The starting design was a 67-residue minibinder with two helices joined by a loop, lying against a helical face of its target, rubrerythrin. All structures and binding effects described here were computed, and none was measured in a laboratory.

Target sequence: MDLDGYTLEGLLLTAIRSEMDARVVYSTLADRVENALLSNRLTFLAAEEERHQAFLESEYRRRFGGRDPEPPDDSPVPLPEIEIPGEDFVLSEILTQAMEAEMAARDFYLSLAGRFEDAPETRTMLLHFARMEMGHYHLLEAERASIETFEEYDIDWGMMHVGP

Starting binder sequence: GEDSEIAEAFIEMMADLDERLIAIEAELERNGSSGDSSRISELAAILEQYEDVMSAMFKFLKDIRDR

The binder's first helix ran past target His128, Arg131 and His138. Its second supplied most of the hydrophobic contact, with Leu43 and Leu47 near target Leu139, and Met54 and Phe58 against target Met125 and Phe129. Each mutant was made from, and compared with, the best design so far, called the working design.

## Mutant 1: Leu61→Val

Leu61→Val left predicted binding about the same. In the second helix, leucine had only grazed target Glu121, and the shorter valine made no steady contact. Little was at stake, and leucine stayed.

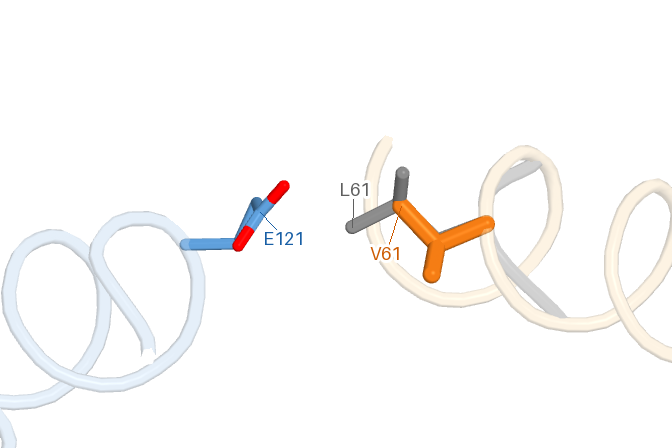
Leu61→Val near target Glu121, with the old side chain gray, the new one orange and target residues blue. Only one of the repeated predictions is pictured each time, with dashes for its possible hydrogen bonds; the text counts only contacts that most of the models share.

## Mutant 2: Leu43→Arg

With Leu43→Arg, predicted binding was weaker. Leucine had rested against target His138 and Leu139. The binder now took a different pose, in which arginine merely brushed target Ala142, Ala145 and Ser146. A long, charged side chain probably suited the leucine's snug site poorly.

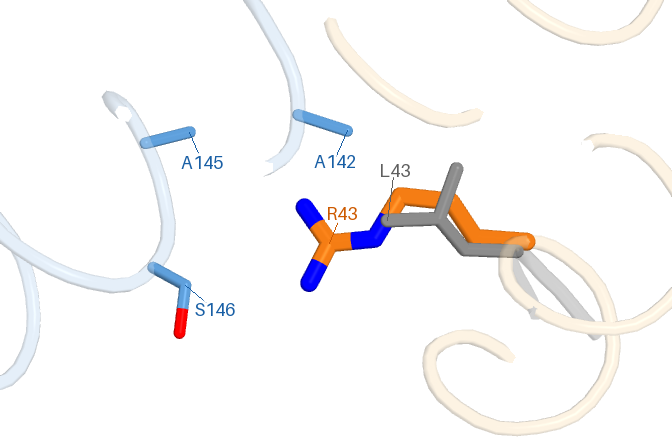
Leu43→Arg with target Ala142, Ala145 and Ser146, the old binder overlaid on the new pose.

## Mutant 3: Ala44→Pro and Phe58→Lys

Together, Ala44→Pro and Phe58→Lys made a far poorer predicted binder. Proline pressed more closely than alanine on target Phe44 and Leu139, but it tends to disrupt helices. Lysine kept the phenylalanine's contact with target Phe55 while losing Met125 and Phe129. Either swap, or both, could have been responsible.

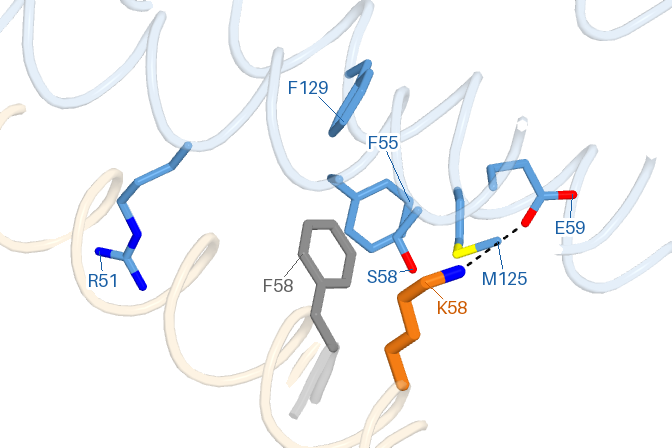
Phe58→Lys with target residues including Phe55, Met125 and Phe129.

## Mutant 4: Phe58→Pro

Phe58→Pro weakened predicted binding. Proline still touched target Phe55 and Met125 but missed Phe129, and binder Ser55 lost its hydrogen bond to target Arg51. Reduced hydrophobic coverage and helix strain were both plausible causes.

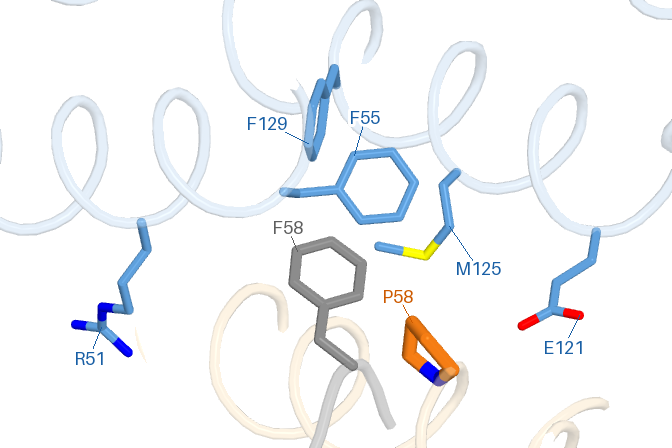
Phe58→Pro with target residues including Arg51, Phe55, Met125 and Phe129.

## Mutant 5: Met14→Leu and Glu51→Met

The mutant carrying Met14→Leu and Glu51→Met was a better predicted binder. In the first helix, leucine preserved the contact with target His128. In the second, Glu51 had hydrogen-bonded to target His52 but sat close to the like charge of target Glu48. Methionine gave up that bond and lay against target Glu48, Arg51, His52 and Met132 with no charge to repel. That relief may explain the gain, although neither swap was tested alone. Both entered the working design.

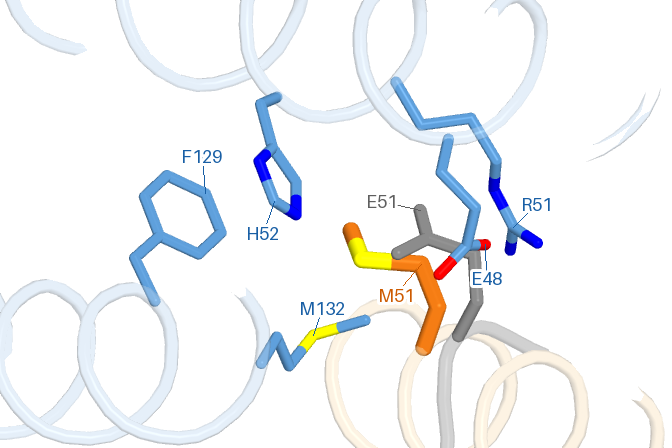
Glu51→Met among target Glu48, Arg51, His52, Phe129 and Met132.

## Mutant 6: Leu43→Val and Leu47→Ile

Predicted binding was much weaker after Leu43→Val and Leu47→Ile. Valine held on to target Leu139 but traded His138 for Gly135. Isoleucine kept target Phe44 and Gly135 and added Glu48, His136 and Leu139. Elsewhere, binder Ser33 and Ser41 lost hydrogen bonds to the target. Both new side chains branch next to the backbone, which may have spoiled the fit despite the added contacts.

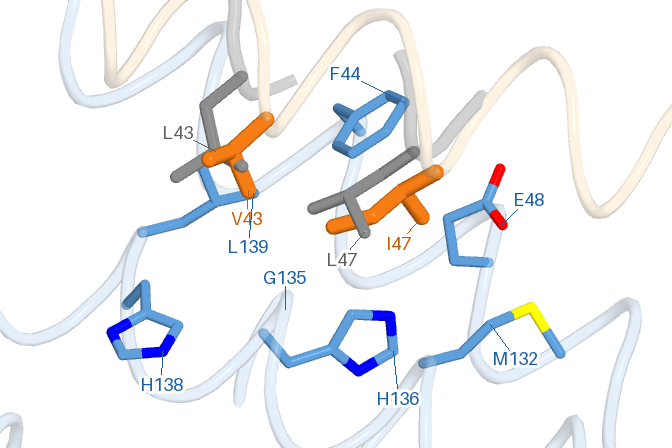
Leu43→Val and Leu47→Ile with target residues including Phe44, Gly135, His138 and Leu139.

## Mutant 7: Lys59→Gln

Lys59→Gln made no real difference to predicted binding. Neither side chain engaged the target steadily from this second-helix position, so lysine was retained.

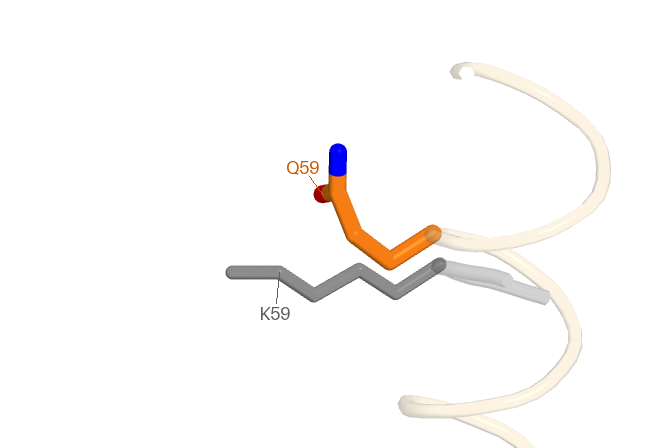
Lys59→Gln, with no target residue near enough to draw.

## Mutant 8: Leu47→Ser

Leu47→Ser gave a poorer predicted binder. Leucine had contacted target Phe44 and Gly135, whereas serine scarcely reached Gly135, and the pose shifted. Glycine leaves room on a helix surface, and small, polar serine was probably unable to fill it.

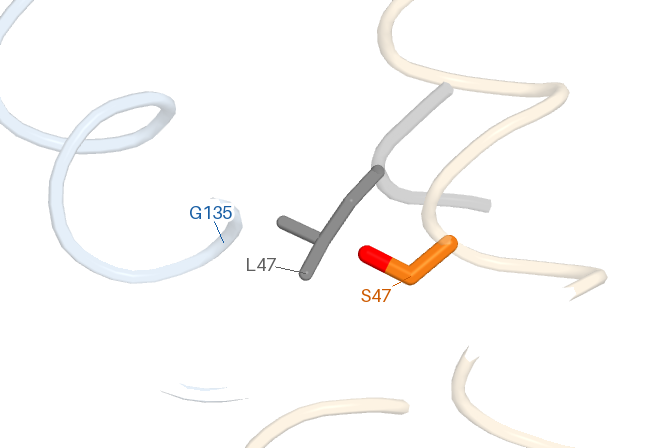
Leu47→Ser beside target Gly135, the old binder overlaid on the new pose.

## Mutant 9: Leu47→Lys

For Leu47→Lys, predicted binding was far weaker. The binder could not be placed reliably, so its new contacts were unknown. Lysine offers length, but burying its charge between target Phe44 and Gly135 would presumably be costly.

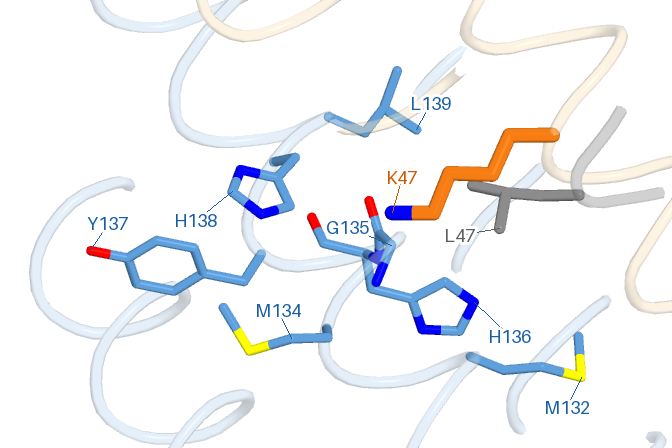
Leu47→Lys overlaid on the earlier pose, with target residues including Met132, Gly135 and Leu139.

## Mutant 10: Asp18→Asn

Predicted binding was essentially unchanged by Asp18→Asn. A first-helix salt bridge to target Arg131 became a hydrogen bond, suggesting that a neutral polar partner was enough. The working design kept aspartate.

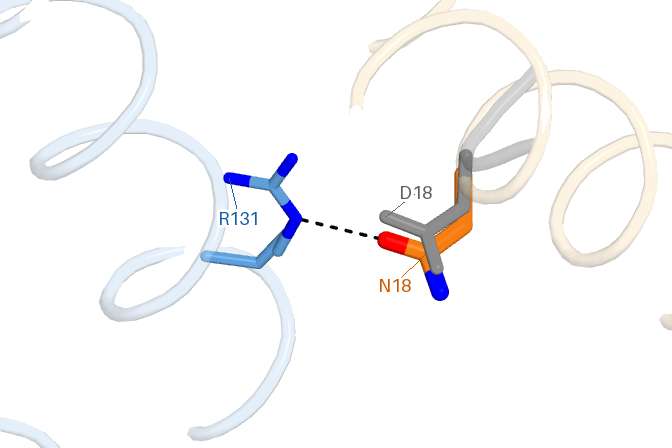
Asp18→Asn beside target Arg131.

## Mutant 11: Tyr50→Gly

Tyr50→Gly strengthened predicted binding. From the second helix, tyrosine had hydrogen-bonded to target His128 and leaned on both it and Met132. Glycine hardly reached His128, and binder Asp18 lost its salt bridge. However, binder Ile11 and Leu14 gained contact with target Thr124, and Leu14 with Met125 too. Removing the bulky ring may have let the first helix settle closer. The swap was carried forward.

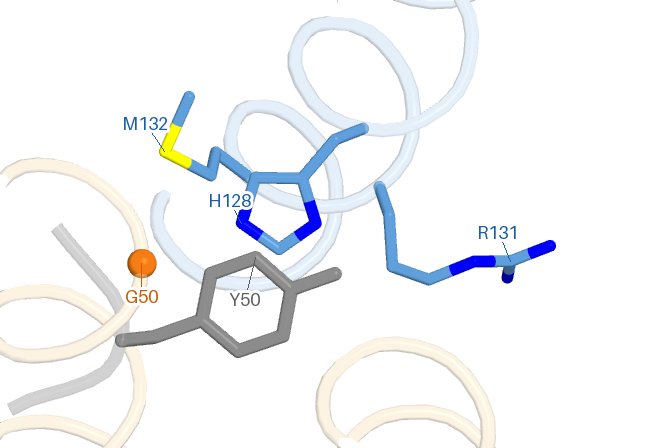
Tyr50→Gly with target His128, Arg131 and Met132.

## Mutant 12: Ala44→Ile

The Ala44→Ile mutant was about as good a predicted binder as the working design. Isoleucine added target Leu139 to alanine's contact with target Phe44, while binder Glu29 lost touch with target His138. The extra bulk fitted without evident benefit and was not adopted.

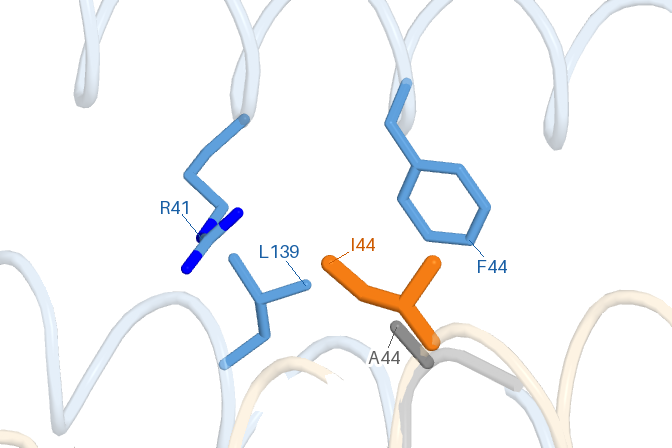
Ala44→Ile with target Arg41, Phe44 and Leu139.

## Mutant 13: Ser55→Asp

Ser55→Asp produced a better predicted binder. Serine by now made only glancing contact with target Arg51, whereas aspartate formed a salt bridge with it, a likely source of the gain. Binder Ile11 also reached target Pro120. Asp55 joined the working design.

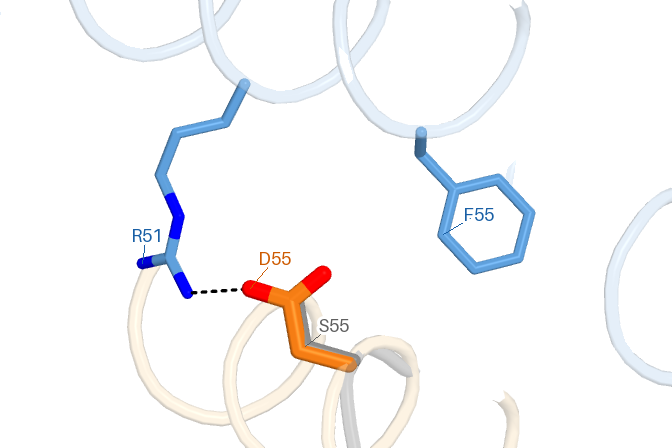
Ser55→Asp with target Arg51 and Phe55.

## Mutant 14: Leu21→Met

Leu21→Met left predicted binding much weaker. Both side chains lay against target Arg131, so the local contacts did not explain the drop. The pose shifted, however, and binder Ile11 came away from target Pro120, Glu121 and Thr124. New salt bridges to target Arg41 and Arg131 evidently did not compensate.

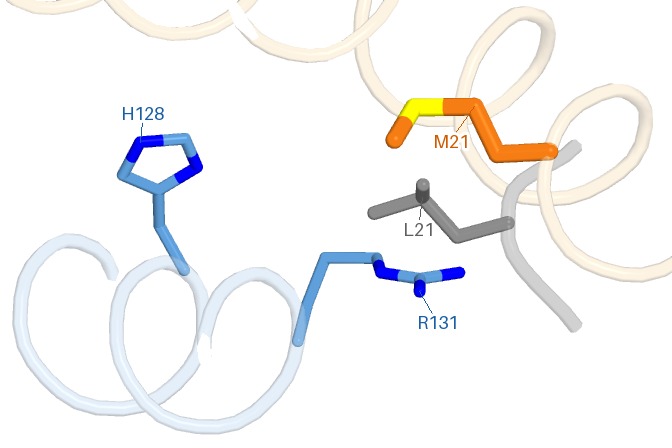
Leu21→Met with target His128 and Arg131.

## Mutant 15: Phe60→Tyr

A far poorer predicted binder resulted from Phe60→Tyr. Neither ring made steady contact with the target, yet the pose shifted and binder Ile11 again lost target Pro120, Glu121 and Thr124. The added hydroxyl may have disturbed packing within the binder itself.

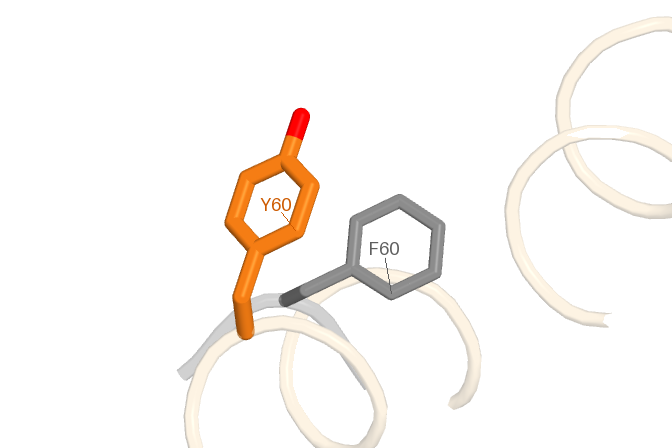
Phe60→Tyr, the old binder overlaid on the new pose, with no target residue near enough to draw.

## Mutant 16: Leu21→Met and Phe58→Met

Combining Leu21→Met with Phe58→Met gave weaker predicted binding. Met21 still touched target Arg131. Phe58 had come to span target Phe55, Ser58, Glu59 and Arg62, while Met58 met Phe55 and Met125. Binder Ile11 lost target Pro120. The drop was milder than with Leu21→Met alone, so it could not be pinned on Phe58→Met.

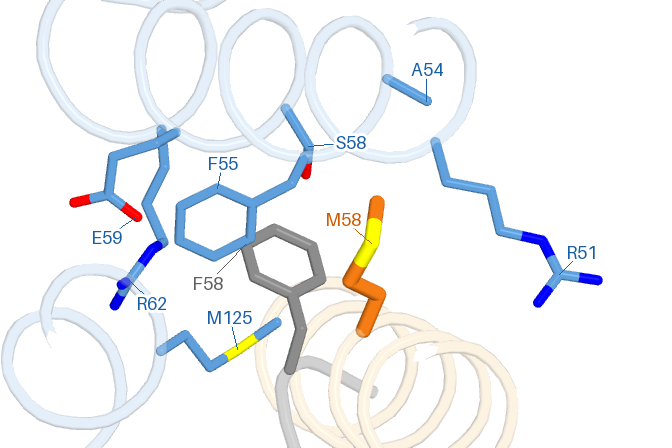
Phe58→Met with target residues including Phe55, Ser58, Glu59, Arg62 and Met125.

## The final design

Mutant 13 was the best overall, carrying Met14→Leu, Tyr50→Gly, Glu51→Met and Ser55→Asp. It was a far better predicted binder than the starting design, and its interface was modelled with confidence.

Final binder sequence: GEDSEIAEAFIEMLADLDERLIAIEAELERNGSSGDSSRISELAAILEQGMDVMDAMFKFLKDIRDR

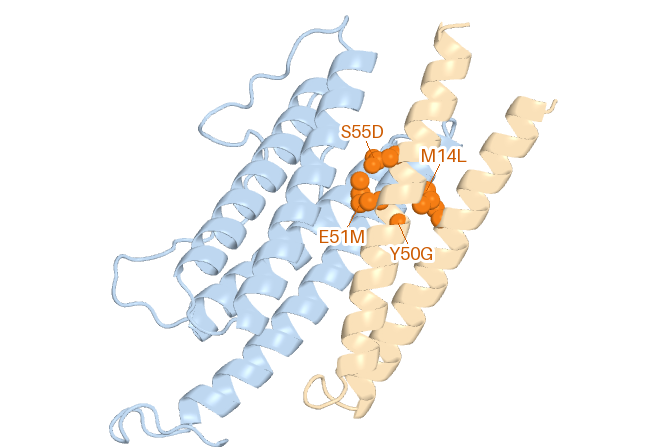
The final complex, with the target pale blue, the binder pale orange and side chains that differ from the start as orange spheres.

The predictions favored a hydrophobic stripe along the binder's second helix: leucines at 43 and 47 over target Gly135 and Leu139, uncharged Met51 against target Met132, and Met54 and Phe58 around target Phe55. Beside that stripe, they favored aspartates at binder 52 and 55 facing target Arg51. Glycine was preferred to tyrosine at binder 50, apparently letting Ile11 and Leu14 lie against target Thr124. Binder position 18 accepted either aspartate or asparagine next to target Arg131.

The predictions argued against positive charge at binder 43 or 47, serine at 47, the valine and isoleucine pairing at those positions, and proline at 58. They also favored keeping binder Leu21 and Phe60, where even conservative swaps shifted the pose and greatly weakened predicted binding.